The target was CheW, a purine-binding chemotaxis protein from Sphingomonas.

Target sequence: MSELFLVAEVAGQSIAVASRSVESVVDLGEVTPTPLAARHVLGLATLRSRIVTVIDTAGTLTGTPSTGRPRRAIVSAIEGHHYAFVVDALDDVAMFAAQPLESGVALAGAWAGATSGLVEQGGTSALVVDLSALVPGIQGSRVN

Starting minibinder sequence: NNELAEIFKKFIEELEKALRRLKKEAEEEKDEIEKFNIKLLALHFMQDFLDFFEEYKDDPEMQEIKKEFEKIMKEYLNQ

A model of the two together, with the target as the first chain:
Amino acid sequence: MSELFLVAEVAGQSIAVASRSVESVVDLGEVTPTPLAARHVLGLATLRSRIVTVIDTAGTLTGTPSTGRPRRAIVSAIEGHHYAFVVDALDDVAMFAAQPLESGVALAGAWAGATSGLVEQGGTSALVVDLSALVPGIQGSRVN
Amino acid sequence: NNELAEIFKKFIEELEKALRRLKKEAEEEKDEIEKFNIKLLALHFMQDFLDFFEEYKDDPEMQEIKKEFEKIMKEYLNQ
């Protein structure tokens, strides 16, 4: 079954994000650091009079906080809040038939919790990532 | 039945025209982020239409129309 994706790069890995999860893409302006922020939250930014929470996507997935200025992000609305997930690059939009992850596929740490499938099609190799799994408090919660 | 399928064929023709226009707009846009957001607009239109077809997954005629739409999507996506 083919699905529609945005393909991006994070921490040297191609990722595919379902079209339903993506509101827009942006080049971030200034990010205001937030005191006492959850791990891997970089701060807040204003986008067209909307406040978004900026997530260190690579830092969340690798366990090592990113350095450098966040520039490019995927904007997603998750449980009534807007987040900007920093990416290293935006590649393209595409249609793929994603495969489930097979037993025995070893993914490091946080990648395992965030990855729901695999794309290997038409010269593309990408992990299908659920952005909601990268939001602190949501990733570990079973509460409605 | 046959009347519903004819309505959807007309709808697909209009969607194909919209996708062609969006593709041209994206090709002409020089700002990389704006170009990508035009591509996302097209992606969202395609996703909405696929969701609509899900209501008719047991209708063989509608499934043939869905295949025509998937061909149009692949052409838009250069796949």
């Amino acid at each position: 079954m083919s699905e529609l994706f945005l393909v991006a790069e994070v921490a040297g890995q191609s990722i595919a994000v379902a079209s339903r999860s993506v509101e827009s893409v942006v080049d971030l302006g200034e990010v205001t650091p937030t005191p006492l922020a959850a791990r891997h939250v970089l701060g807040l930014a204003t986008l067209r009079s909307r406040i978004v929470t900026v997530i260190d996507t690579a830092g969340t997935l690798t366990g090592t906080p990113s350095t450098g200025r966040p520039r490019r992000a995927i904007v997603s609305a998750i449980e009534g809040h807007h987040y900007a997930f920093v990416v290293d690059a935006l590649d393209d939009v595409a249609m793929f038939a994603a495969q489930p992850l097979e037993s025995g596929v070893a993914l490091a740490g946080a990648w395992a919790g965030a990855t729901s499938g695999l794309v290997e099609q038409g010269g593309t190799s990408a992990l299908v990532v659920d952005l909601s799994a990268l939001v602190p408090g949501i990733q570990g919660s079973r509460v409605n | 039945n046959n009347e519903l399928a004819e309505i959807f064929k007309k709808f697909i023709e209009e969607l194909e025209k919209a996708l062609r226009r969006l593709k041209k707009e994206a090709e002409e846009e020089k700002d990389e982020i704006e170009k990508f957001n035009i591509k996302l607009l097209a992606l969202h239109f395609m996703q909405d239409f696929l969701d609509f077809f899900e209501e008719y997954k047991d209708d063989p005629e509608m499934q043939e129309i869905k295949k025509e739409f998937e061909k149009i999507m692949k052409e838009y996506l250069n796949q």

All structures and binding changes here came from a prediction model and its scoring of each interface, not from measurement.

The first trial made two binder substitutions, E34W and Q79F. E34 grazed target R48, while Q79 lay against target M95 and hydrogen-bonded to its backbone. Computed binding fell sharply. Neither aromatic residue kept a steady contact. Losing the hydrogen bond probably hurt, though E34W may have contributed.

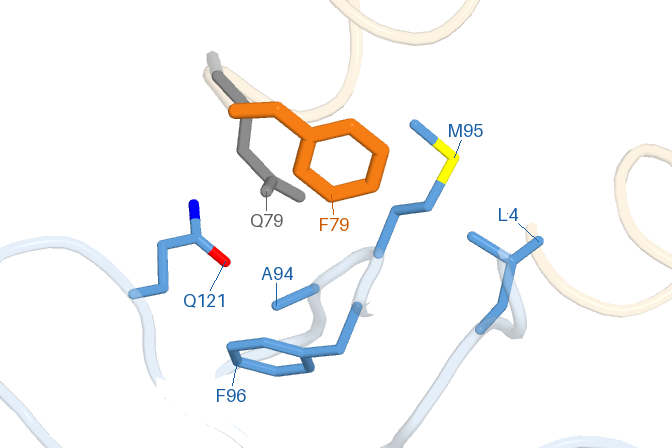
Q79F near target A94, M95 and F96, with the old side chain gray, the new one orange and target residues blue. Throughout, dashed lines are the polar contacts of just the one model drawn; only those that persist from model to model count as bonds in the text.

Next came L40I, at a helix 2 residue resting on target V22, S24 and V25. It was predicted to improve binding and became the template for further substitutions. Isoleucine kept the same partners, and binder M46 reached target L4. Branching nearer the backbone may have suited this valine-rich patch.

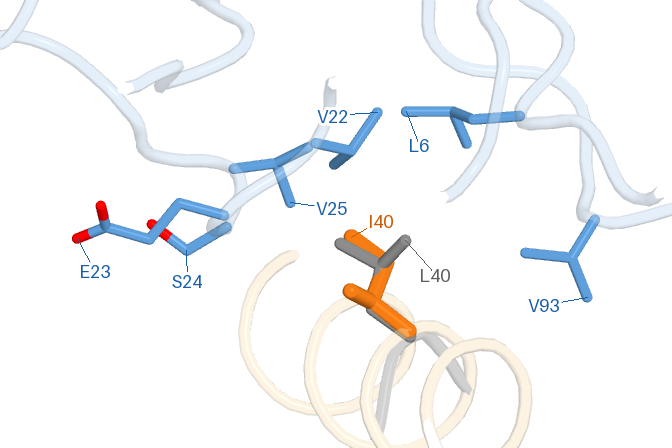
L40I beside target V22, S24 and V25.

Trial 3 paired R20D and E32P. Binder R20 had no steady target contact, and E32 formed a salt bridge with target R72. Computed binding hardly moved, so the template stayed. Neither new residue engaged the target, suggesting that the bridge was dispensable.

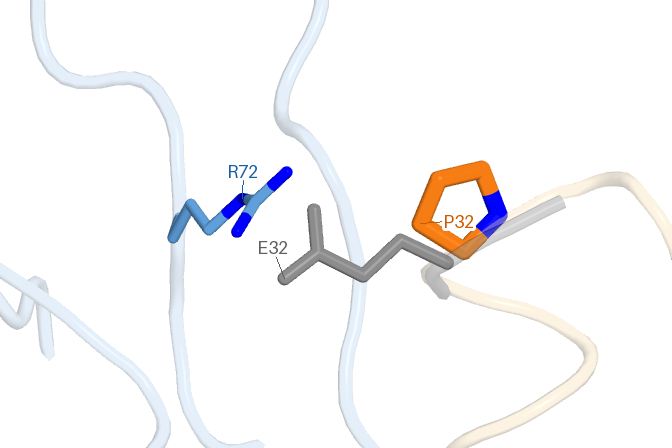
E32P near target R72.

K39R and Q79L followed. K39 formed a salt bridge with target D92 and touched V93; Q79 touched target A94 and bonded to the M95 backbone. The variant was far inferior by the score. Arginine preserved lysine's contacts, but leucine lost the hydrogen bond, and binder L77 left target V93 and A94. That suggested a loosened C-terminus, without clearing K39R.

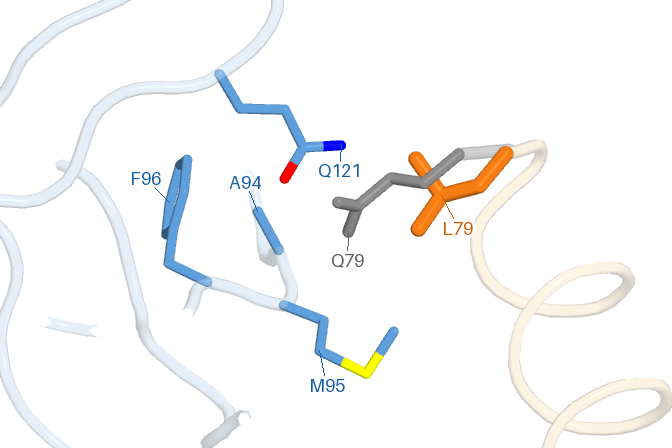
Q79L beside target A94 and M95.

In trial 5, E32D shortened the partner of target R72, and I33K replaced a residue lying across target V25, V26, D27 and R72. Computed binding dropped steeply. D32 kept the bridge, K33 lost contact with R72, and binder D31 approached the similarly charged target D27. Repulsion and a charge beside valines were both plausible costs.

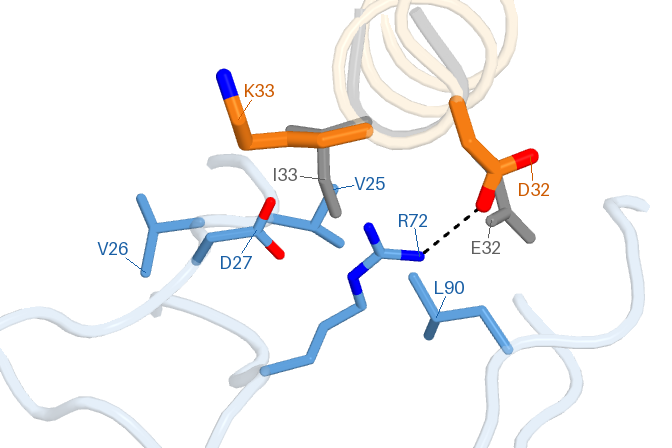
I33K and E32D near target V25, V26, D27 and R72.

I33V changed that same isoleucine, alongside K74Q at a contact with target M95. Predicted binding was about level, and neither was kept. Valine held target V25, V26 and D27, though not R72, and glutamine still met M95. A smaller hydrophobic residue seemed adequate at 33.

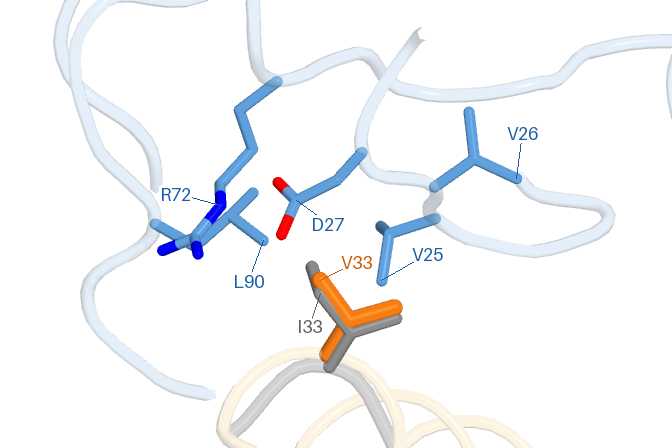
I33V beside target V25, V26 and D27.

Trial 7 combined M46F and E54D. M46 leaned on target L4, and E54 brushed target M1. The pair was predicted to impair binding greatly. F46 only skimmed L4, and D54 had no steady contact. The rigid ring may have fitted poorly, but these small contact changes did not explain so large a drop.

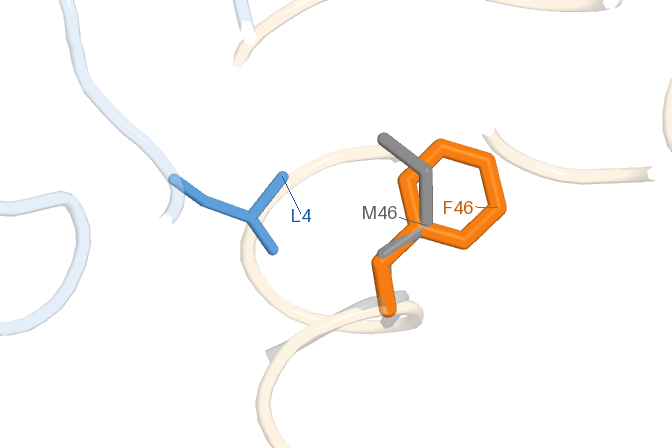
M46F near target L4.

E32R and Q47D came next. E32 paired with target R72, while Q47 touched target L4 and R20 and hydrogen-bonded to S19. Computed binding went down. D47 kept the bond and gained a salt bridge to R20; R32 bonded to the target L90 backbone but sat near positive R72. That repulsion, or L4 losing binder residues 47 and 50, may have outweighed the gains.

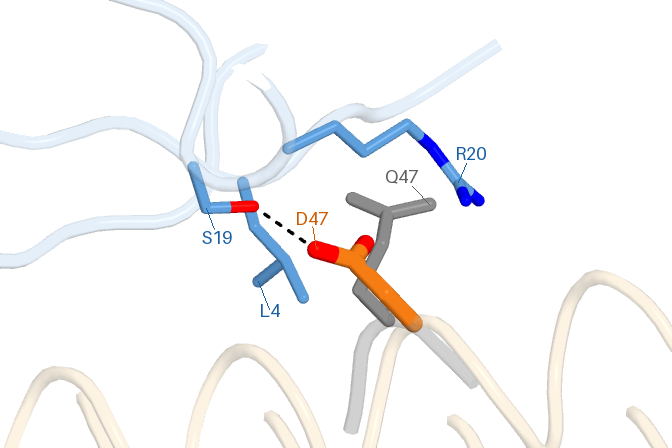
Q47D near target L4, S19 and R20.

Trial 9 made L43Y, where leucine nestled among target L4, S19 and V93. By the score, it was much inferior. Tyrosine retained only V93, and neighbouring contacts shifted. Its large, polar-tipped ring probably could not fit the same space.

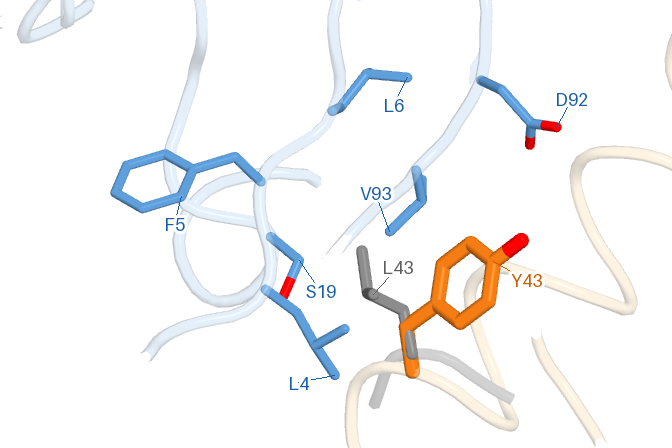
L43Y among target L4, S19 and V93.

Q79F then appeared alone, replacing the glutamine bonded to the target M95 backbone. It was predicted to impair binding. Phenylalanine found no steady partner, and binder L77 lost target V93. This isolated change supported a role for glutamine's amide in securing the binder's end.

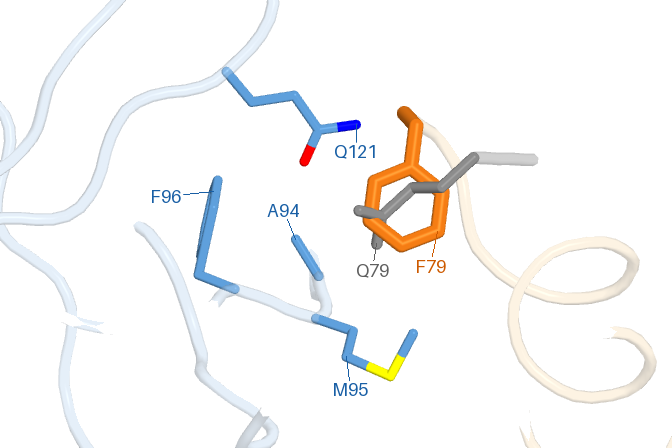
Q79F near target A94, M95 and F96.

Trial 11 introduced F36L and K66Y. F36 lay on target L90 and D91, while K66 had no steady contact. Computed binding went up, and both joined L40I in the template. L36 met target L6, V25, L90 and D92, Y66 reached target M1, and binder E70 hydrogen-bonded to target S2. Better hydrophobic fit, a wider interface or both could have been responsible. The E32 salt bridge disappeared, again suggesting it was optional.

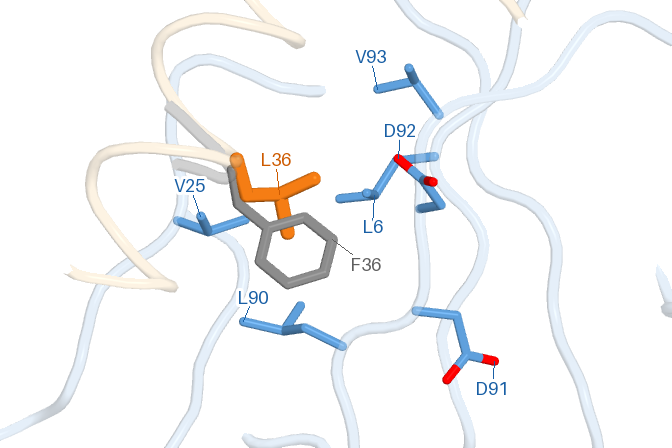
F36L among target L6, V25, L90 and D92.

I40F enlarged the residue covering target V22, S24 and V25. Predicted binding suffered a large loss. The ring touched target L6, S19, V22 and V93, abandoning S24 and V25, while binder L36 lost L6. Phenylalanine may have crowded its neighbour out.

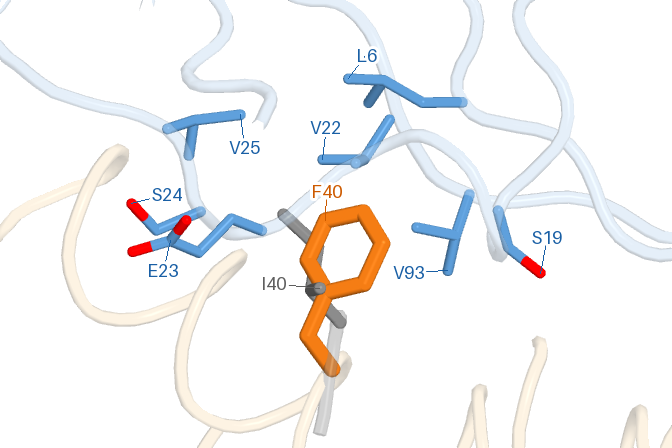
I40F among target L6, S19, V22 and V93.

In trial 13, D51R reversed the charge of a residue salt-bridged to target R20. The result was inferior by the score. Two arginines now sat close together, so the likely cause was attraction turning into repulsion.

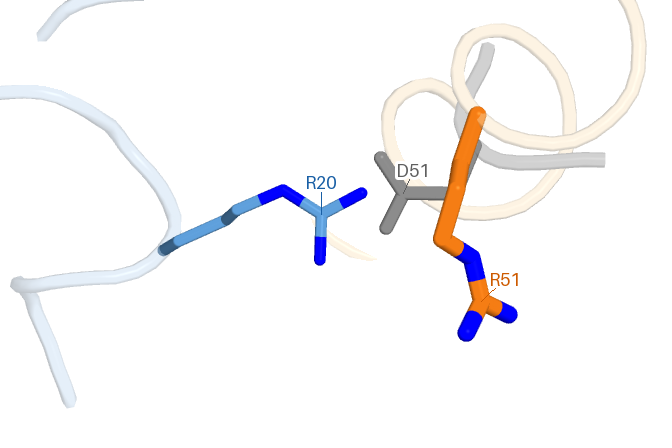
D51R beside target R20.

L43M and K71R changed the leucine touching target L4, S19 and V93 and a lysine without steady contacts. Computed binding stayed about the same, and the template was retained. Methionine kept those partners and added target F5 and V22, while R71 remained unengaged. A flexible chain apparently fitted where tyrosine had not, though extra contacts brought no net benefit.

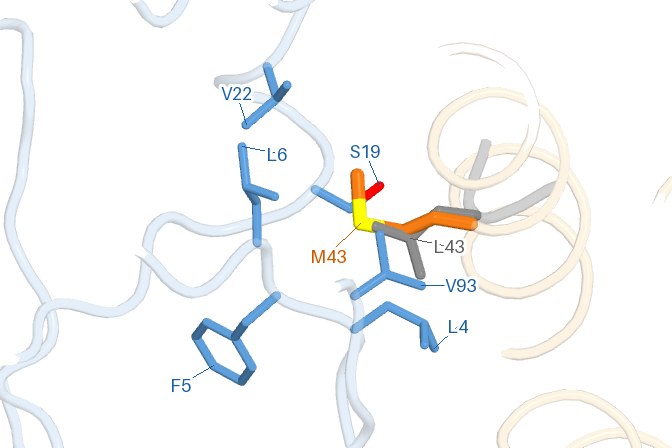
L43M among target L4, F5, S19, V22 and V93.

Trial 15 combined F49V with K71R, both at positions lacking steady target contact. There was little change by the score, and neither was adopted. The new residues also stayed off the interface, which probably explained the tolerance.

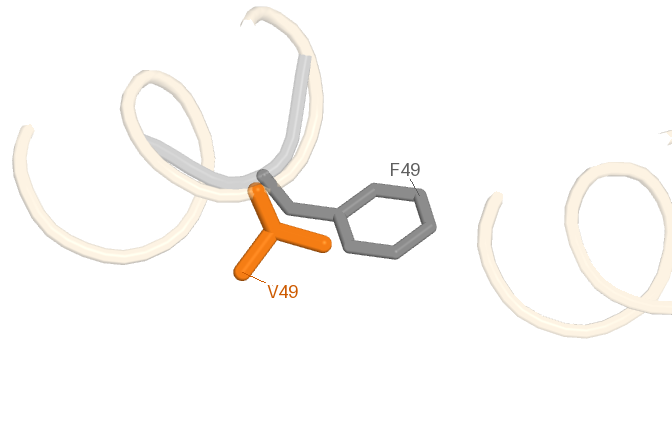
F49V, with no target residue close enough to draw.

K74R altered a helix 3 lysine resting against target M95. Predicted binding held steady, leaving the template as it was. Arginine made the same contact, presumably because its long stem could pack much like lysine's.

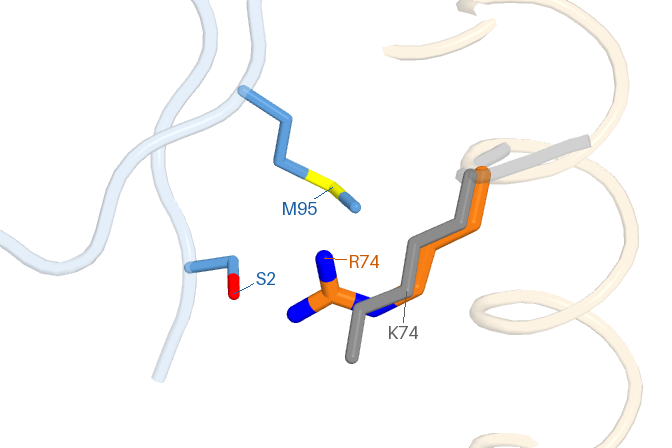
K74R near target S2 and M95.

Trial 17 brought H44L and M73F. H44 bonded to the target V22 backbone and touched E23; M73 contacted target L4 and M95. Computed binding plunged. L44 shifted to target S19 and R20, F73 kept only M95, and binder I40 lost V22 and S24. The missing hydrogen bond may have let helix 2 slip, although the substitutions were not separated.

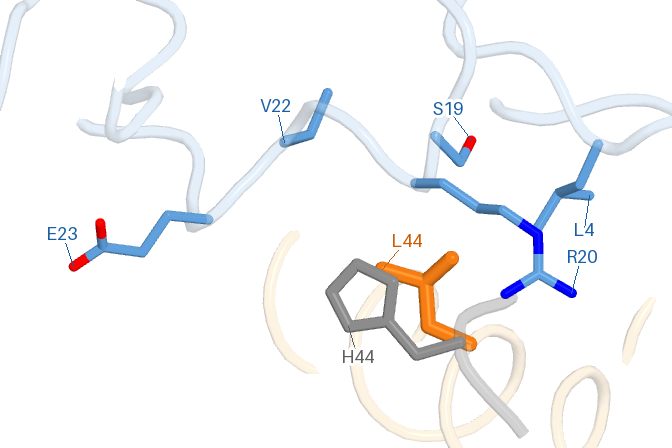
H44L near target S19, R20, V22 and E23.

I40W and D51L replaced the isoleucine on target V22, S24 and V25 and the aspartate paired with target R20. Together they were predicted to impair binding severely. The binder could not be placed reliably, leaving its contacts unknown. Excess bulk at 40 and loss of the charge at 51 were both consistent with earlier trials.

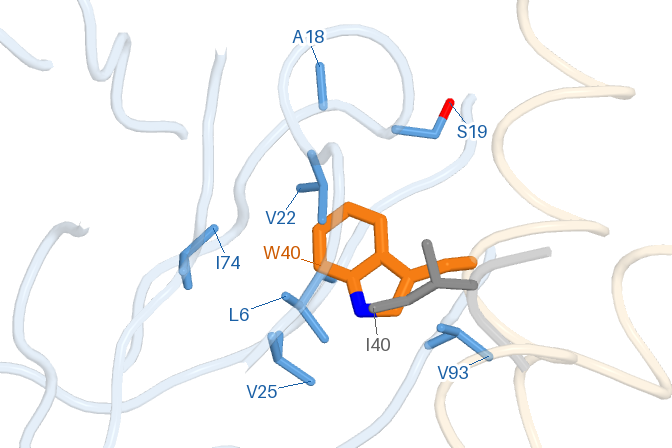
I40W laid onto the template's pose, near target L6, V22, V25 and V93.

Trial 19 made N37F and K39H. N37 hydrogen-bonded to the target V25 backbone, and K39 paired with target D92 while touching V93. Computed binding declined. F37 rested on target S24, and H39 kept only V93. Losing either polar interaction could have accounted for this.

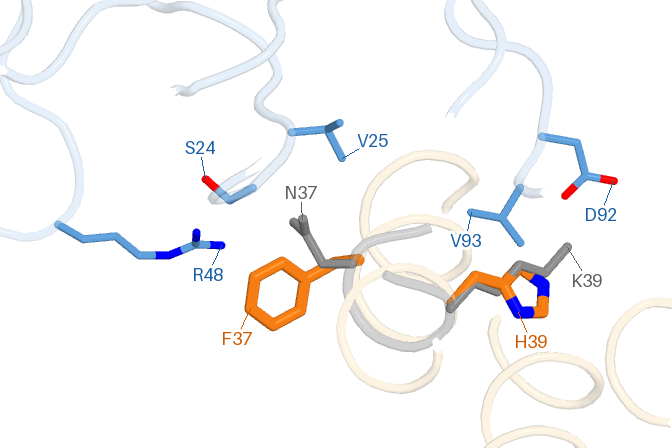
N37F and K39H near target S24, V25, D92 and V93.

The best design came from trial 11. It carried L40I, F36L and K66Y and was far superior to the start by the score.

Final sequence: NNELAEIFKKFIEELEKALRRLKKEAEEEKDEIEKLNIKILALHFMQDFLDFFEEYKDDPEMQEIYKEFEKIMKEYLNQ

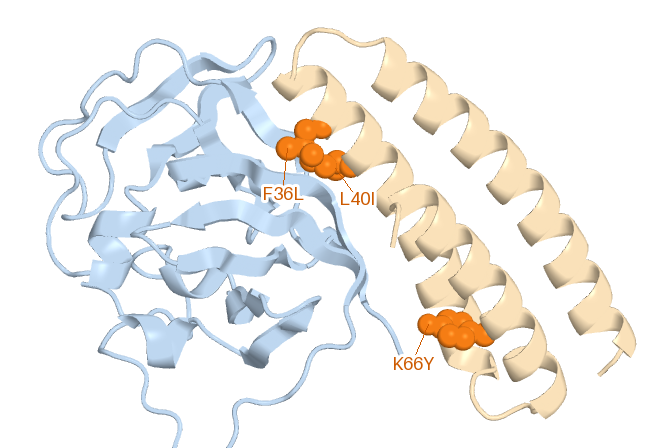
The final complex, with the target pale blue, the binder pale orange and the F36L, L40I and K66Y side chains as orange spheres.

Against CheW, the predictions favored medium-sized, nonaromatic hydrophobic residues along binder helix 2: isoleucine or valine at 33, leucine at 36, isoleucine at 40, and leucine or methionine at 43. These covered a surface including target L4, L6, V22, V25 and V93. On helix 3, M73 and L77 lay against target M95, while Y66, tested only with F36L, reached target M1.

Around that core, the favored design held binder N37, H44 and Q79 in hydrogen bonds with the target backbone, and Q47 with target S19. It also kept positive K39 opposite target D92 and negative D51 opposite target R20. The predictions argued against aromatic rings at 40 or 43, a positive charge at 51 and hydrophobic replacements at 79. Paired substitutions gave less certain warnings against lysine at 33, phenylalanine at 46 and giving up the hydrogen bonds at 37 and 44.